# Designing a nanobody against an ABM domain protein

The target was an ABM domain-containing protein from Bacillota, or possibly one domain of it. The site spanned helices, strands and neighbouring loops.

Target sequence: MAKTAWIFSYKLRKNVTKEEFIECTQKLHDEVISKAKGFLSWEHYLQDQTWTDFVLWETEEDAKNATTVGQGKEVTEKFYACIQMQTCRALISQLVKQY

Starting nanobody: EVQLVESGGGLVQPGGSLRLSCAASGRLFSYKIVAWYRQAPGKGRELVAGITDDGITNYADSVKGRFTISRDNAKNTLYLQMNSLRPEDTAVYYCVAGYGAFIPGTGSWLILARYWGQGTLVTVSS

All structures and changes in binding were computed, and none was confirmed by measurement. Numbering is sequential along each chain rather than by an antibody scheme, and residues are the binder's unless assigned to the target. Each round mutated the parent sequence, meaning the best design so far.

## CDR3 across the target's strands and helices

Round 1 assessed Ile111→Leu + Leu112→Ile, and the variant was predicted to bind far less strongly than the parent sequence. In CDR3, the third binding loop, Leu112 had rested against target Phe8, Thr67 and Tyr80, whereas Ile111 only grazed target Thr67. The variant could not be placed reliably. Isoleucine branches nearer the backbone than leucine, which may have spoiled the fit at 112.

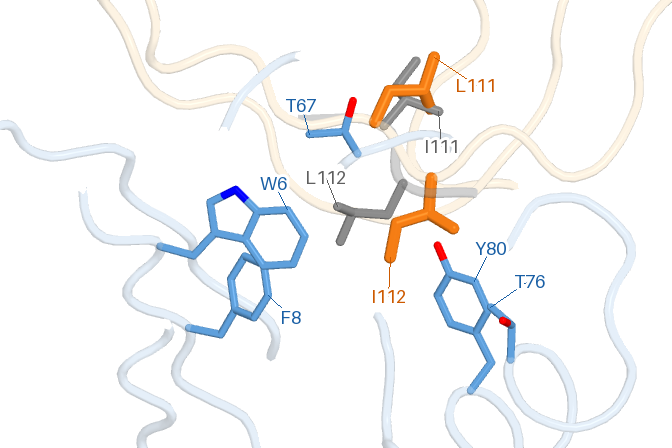
Leu112→Ile + Ile111→Leu near target Phe8, Thr67 and Tyr80, with old side chains gray, new ones orange and target residues blue. In every panel, a dashed line is a polar contact in that particular model; the description keeps to bonds found in a majority of the models.

With Tyr99→Val + Ala101→Val + Ile111→Ser in round 2, the complex was expected to form far less readily. Tyr99 had lain against target Tyr80, and Ala101 against target Cys88. Valine removed a ring at one position and added bulk at the other, but without a dependable structure no single mutation could be blamed.

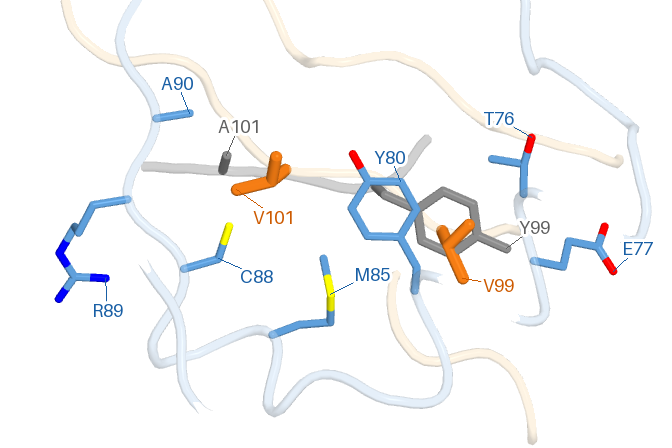
Tyr99→Val + Ala101→Val near target Tyr80 and Cys88.

Round 3's Gly100→Ile + Leu112→Tyr + Tyr115→Ile variant showed greatly reduced predicted binding. Gly100 had skimmed target Met85, while Tyr115 had touched target Gln71 and hydrogen-bonded to the backbone of target Gly72. The new arrangement was uncertain, but isoleucine lacks a hydrogen-bonding side chain, and the larger residues at 100 and 112 may have crowded the loop.

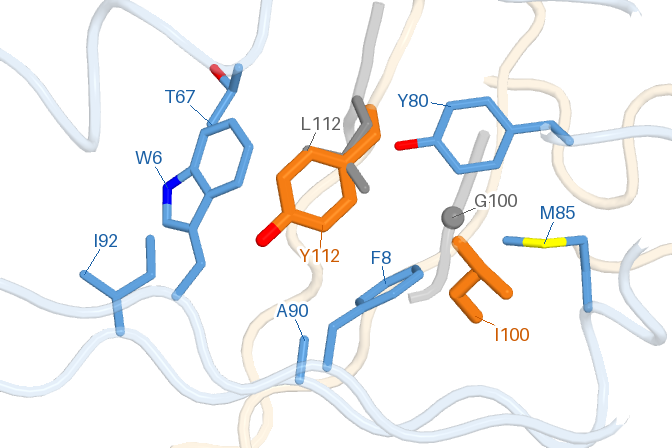
Leu112→Tyr + Gly100→Ile near target Phe8, Tyr80 and Met85.

Round 4 tested Gly100→Leu + Arg114→Thr, which was modelled to bind much less strongly than the parent sequence. Arg114 had hydrogen-bonded to target Thr67 and leaned on target Thr68. No convincing complex emerged. The loop may have needed glycine's small size and flexibility, although threonine could also have contributed.

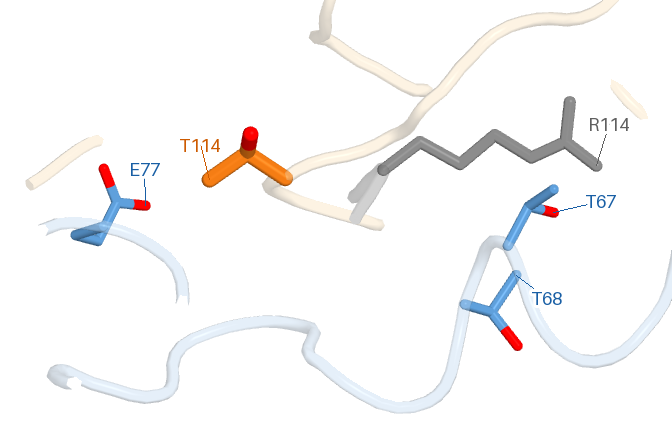
Arg114→Thr near target Thr67 and Thr68.

After Tyr31→Ser + Leu110→Asn in round 5, the complex was predicted to form much less readily. Tyr31, in CDR1, had scarcely reached target Arg13, but Leu110 had nestled among target Phe8, Thr67, Ala90 and Ile92. A polar amide would probably suit that largely nonpolar patch poorly, though the variant's contacts remained unresolved.

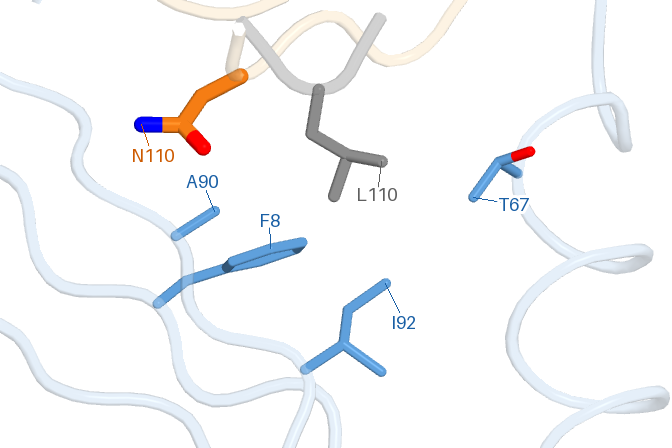
Leu110→Asn, overlaid on the parent's pose, near target Phe8, Thr67, Ala90 and Ile92.

In round 6, Tyr99→Asn + Ala113→Gln + Arg114→Asn gave sharply reduced computed binding. Ala113 had shared a backbone hydrogen bond with target Thr67, the residue that Arg114 also engaged. Changing both may have unsettled this segment, but no trustworthy model separated that effect from losing Tyr99's ring beside target Tyr80.

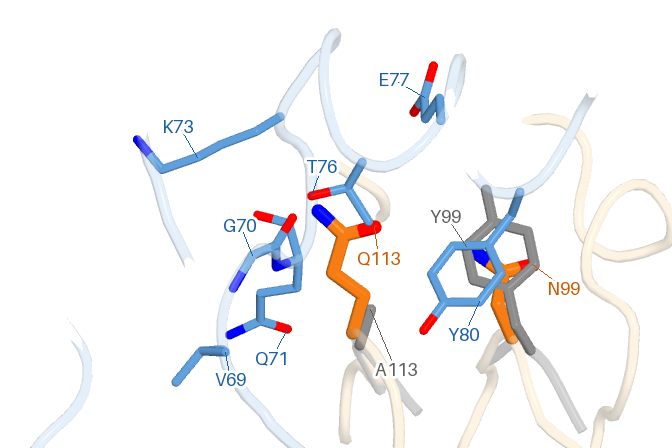
Ala113→Gln + Tyr99→Asn, overlaid on the parent's pose, near target Gln71 and Tyr80.

Round 7 examined Tyr31→Lys + Leu110→Pro, predicted to bind far more weakly than the parent sequence, which was still the starting design. Its placement was unclear. Proline could have shortened the reach toward target Phe8 and Ala90 or bent the loop, while lysine brought positive charge near target Arg13.

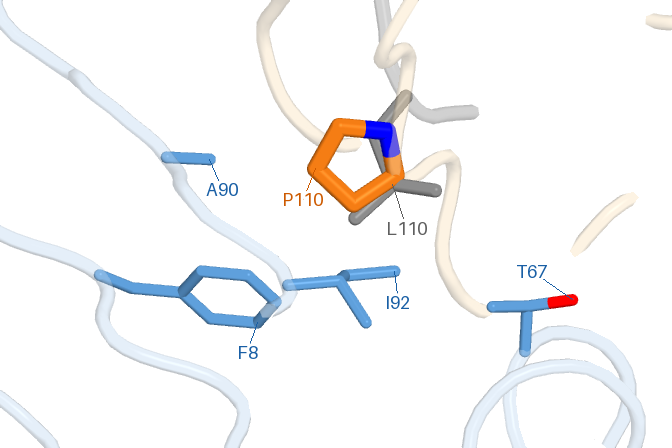
Leu110→Pro near target Phe8, Thr67, Ala90 and Ile92.

## Backbone hydrogen bonds and their neighbours

With Lys32→Tyr + Arg114→Pro in round 8, the complex was expected to form more readily, and both mutations were carried forward. Neither residue at 32 made a steady target contact. Pro114 gave up arginine's hydrogen bond to target Thr67, stayed against target Thr68 and gained a bond from its own backbone to target Gln71. Proline may have held the loop in a suitable shape, although its effect was not isolated. Elsewhere, Leu110 lost its packing against target Ile92, as did Tyr115 against target Gly72.

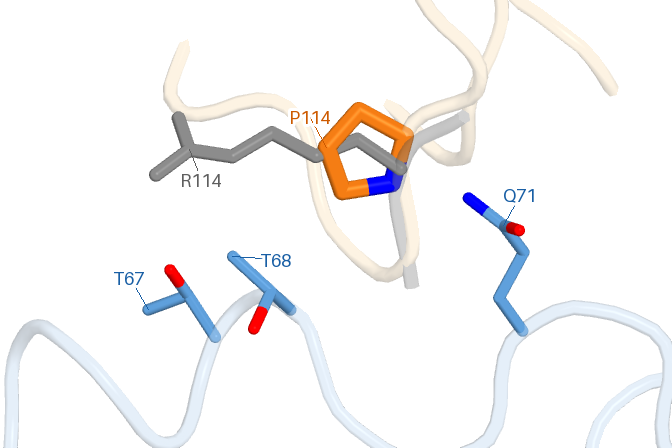
Arg114→Pro near target Thr67, Thr68 and Gln71.

Round 9's Asp53→Glu + Phe102→Tyr variant showed improved predicted binding and became the parent sequence. Like phenylalanine, Tyr102 paired its backbone with those of target Cys88 and Ala90 and lay against target Arg89. Position 53, in CDR2, still had no persistent contact. Tyr32 now met target Met85 and Gln86, suggesting an indirect benefit, since the mutated residues' own contacts did not explain the gain.

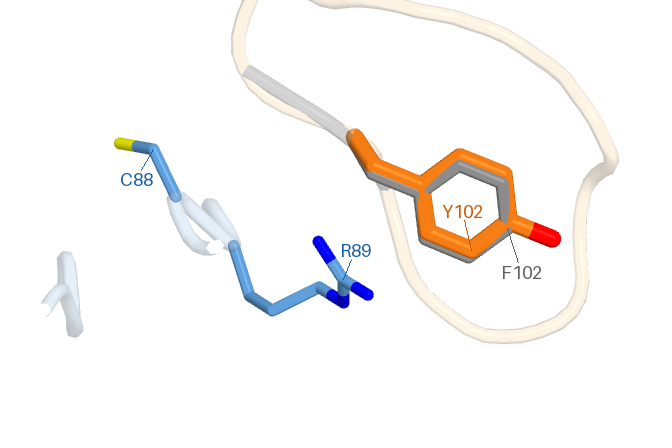
Phe102→Tyr near target Cys88 and Arg89.

Round 10 assessed Tyr31→Leu + Tyr99→Arg + Gly100→Leu, computed to bind far less strongly than the parent sequence. Tyr31 had only brushed target Glu77, while Tyr99 had contacted target Tyr80. No reliable structure resulted. Arginine may have suited that aromatic neighbour poorly, and a bulky replacement for Gly100 again accompanied a large setback.

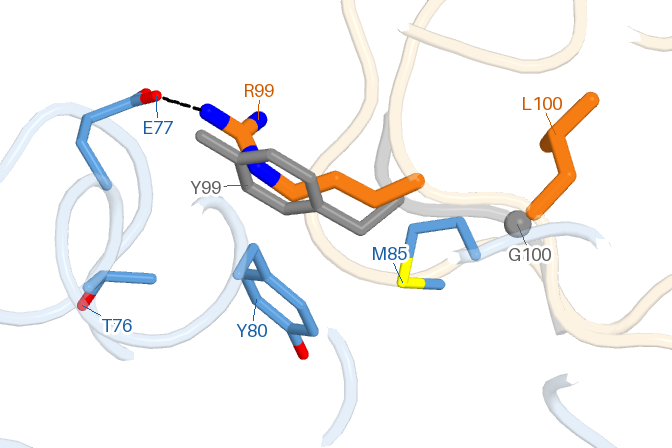
Tyr99→Arg + Gly100→Leu near target Tyr80 and Met85.

After Tyr102→His + Leu112→Lys in round 11, the complex was predicted to form far less readily. Its geometry was uncertain. Histidine offered target Arg89 a smaller ring, but the likelier cost was placing a charge where leucine had met target Phe8 and Tyr80, because charged groups resist losing their surrounding water.

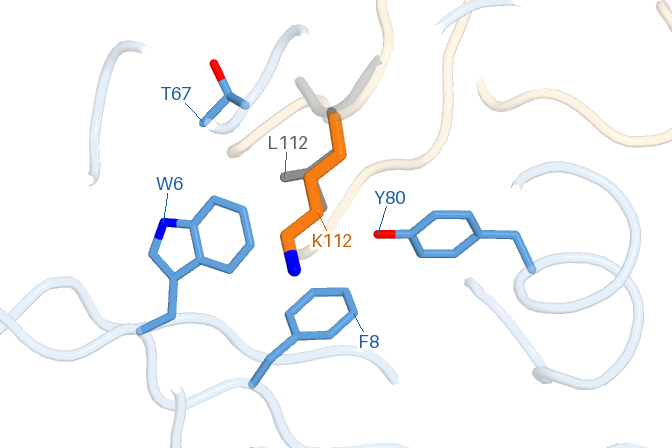
Leu112→Lys near target Phe8, Thr67 and Tyr80.

In round 12, Tyr102→Phe + Leu112→Asp + Ala113→Asp showed greatly reduced modelled binding. No credible bound arrangement was found. Phenylalanine had already been accommodated at 102, so suspicion fell on the aspartates, one replacing a hydrophobic contact and the other sitting at the backbone link to target Thr67.

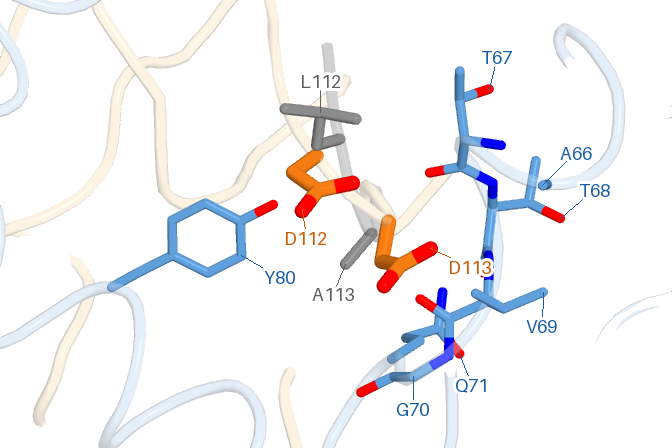
Leu112→Asp + Ala113→Asp, overlaid on the parent's pose, near target Thr67, Gln71 and Tyr80.

## CDR1 and the interface rim

Round 13 tested Tyr31→Arg + Ile33→Phe + Val34→Leu, predicted to bind more strongly than the parent sequence, and all three mutations were kept. Their own contacts offered no explanation. Positions 33 and 34 had no steady partner before or after, and position 31 exchanged a glancing touch on target Glu77 for a potentially repulsive approach to target Arg13. CDR1 may instead have settled differently: Leu28 now met target Glu77, and Tyr32 left target Met85 and Gln86. Glu53 also gained a hydrogen bond to the backbone of target Gln86.

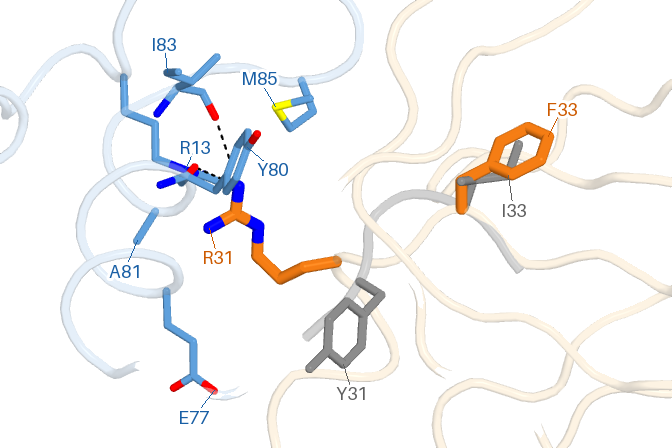
Tyr31→Arg + Ile33→Phe near target Arg13, Glu77 and Tyr80.

With Gly100→Ala + Ile111→Val in round 14, the complex was expected to form less readily. Both positions remained marginal, with Ala100 grazing target Cys88 as well as Met85, and Val111 still skimming target Thr67. Leu110 regained target Ile92, but Glu53 lost its bond to target Gln86. Even these small substitutions may have shifted how the loops sat.

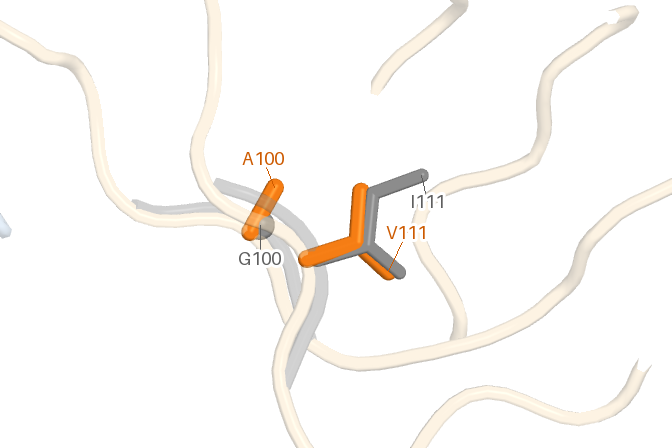
Gly100→Ala + Ile111→Val, with no target residue close enough to be drawn.

Round 15's Leu28→Lys + Arg31→Tyr + Ile111→Leu variant showed reduced predicted binding. Lys28 lost leucine's contact with target Glu77 and formed no lasting salt bridge in its place. That loss may have outweighed removing the positive charge near target Arg13. Leu111 grazed target Thr67 as isoleucine had, suggesting that position 112 was the larger problem in round 1.

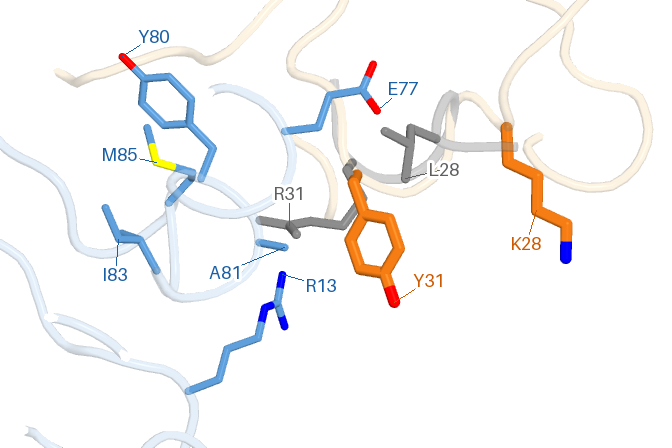
Arg31→Tyr + Leu28→Lys near target Arg13 and Glu77.

## The aromatic contacts of CDR3

Round 16 examined Tyr99→Trp + Tyr102→Gly + Leu112→Trp, computed to bind much less strongly than the parent sequence. The binder could not be positioned with confidence. Tyr99 and Leu112 had both touched target Tyr80, so two tryptophans may have overfilled that space, while glycine removed the ring beside target Arg89.

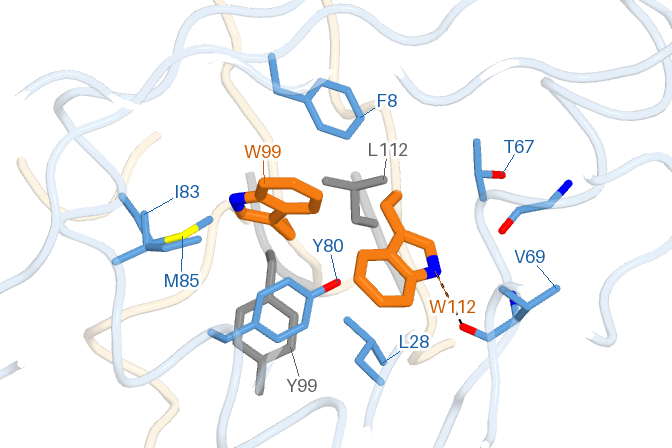
Leu112→Trp + Tyr99→Trp near target Phe8, Thr67 and Tyr80.

After Ala101→Arg + Tyr102→Gly in round 17, the complex was predicted to form far less readily. The original pair had run alongside target Cys88, Arg89 and Ala90. Although the new contacts were unknown, arginine could have crowded this stretch or repelled target Arg89, and glycine could have loosened the backbone pairing.

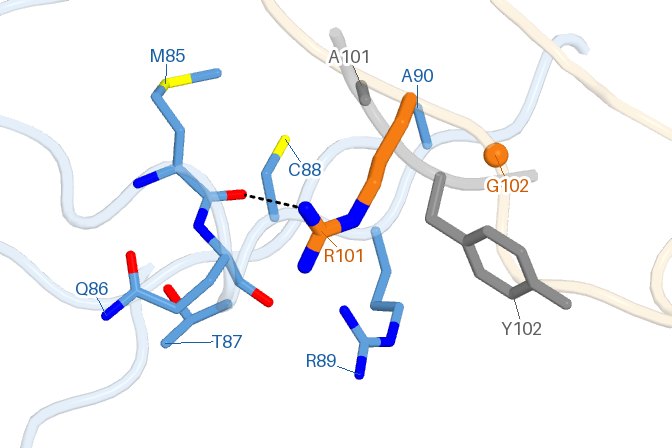
Ala101→Arg + Tyr102→Gly near target Cys88, Arg89 and Ala90.

In round 18, Tyr99→Asn + Tyr115→Gln showed essentially unchanged predicted binding, and the parent sequence was retained. Asn99 still lay against target Tyr80, suggesting that the ring was dispensable here and that round 6 had suffered more from its other mutations. Gln115 lost tyrosine's hydrogen bond and only brushed target Gln71 and Gly72, while Pro114 lost its bond to target Gln71. New contacts may have compensated: Ala113 met target Gln71, and Glu1 touched target Gly72 and bonded through its backbone to target Glu77.

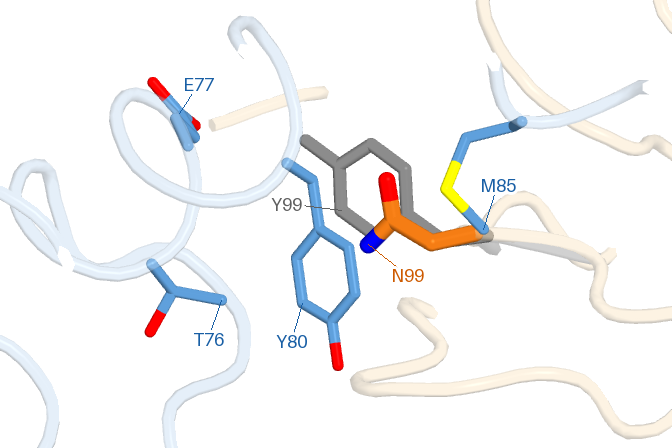
Tyr99→Asn near target Glu77 and Tyr80.

## The whole interface

The best design came from round 13 and carried Tyr31→Arg + Lys32→Tyr + Ile33→Phe + Val34→Leu + Asp53→Glu + Phe102→Tyr + Arg114→Pro. Its predicted binding was far better than the starting design's, with moderate confidence in the modelled interface.

Final sequence: EVQLVESGGGLVQPGGSLRLSCAASGRLFSRYFLAWYRQAPGKGRELVAGITEDGITNYADSVKGRFTISRDNAKNTLYLQMNSLRPEDTAVYYCVAGYGAYIPGTGSWLILAPYWGQGTLVTVSS

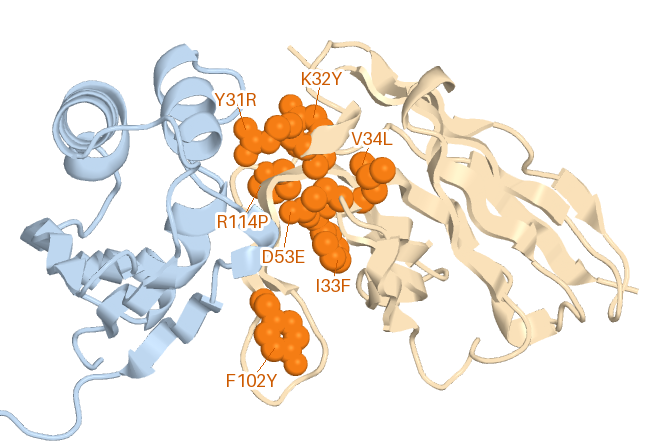
The whole final complex, with the target pale blue, the binder pale orange and side chains that differ from the start as orange spheres.

The predictions favored a binder anchored through CDR3. Leucines at 110 and 112 covered the patch around target Phe8 and Thr67. A small residue at 101 and an aromatic one at 102 accompanied backbone pairing with target Cys88 and Ala90, while Pro104, never varied, rested on target Arg89 and Leu91. Alanine at 113 and proline at 114 suited the stretch from target Thr67 to Gln71. At the rim, Leu28 added packing and Glu53 a hydrogen bond, whereas positions 99 and 115 jointly accepted smaller amides in place of tyrosine.

Because mutations always came in groups, these preferences remained inferences. Within that limit, the predictions favored keeping glycine at 100 and avoiding bulk at 101, glycine at 102, asparagine or proline at 110, larger polar residues at 113, and charge, aromatic bulk or altered branching at 112.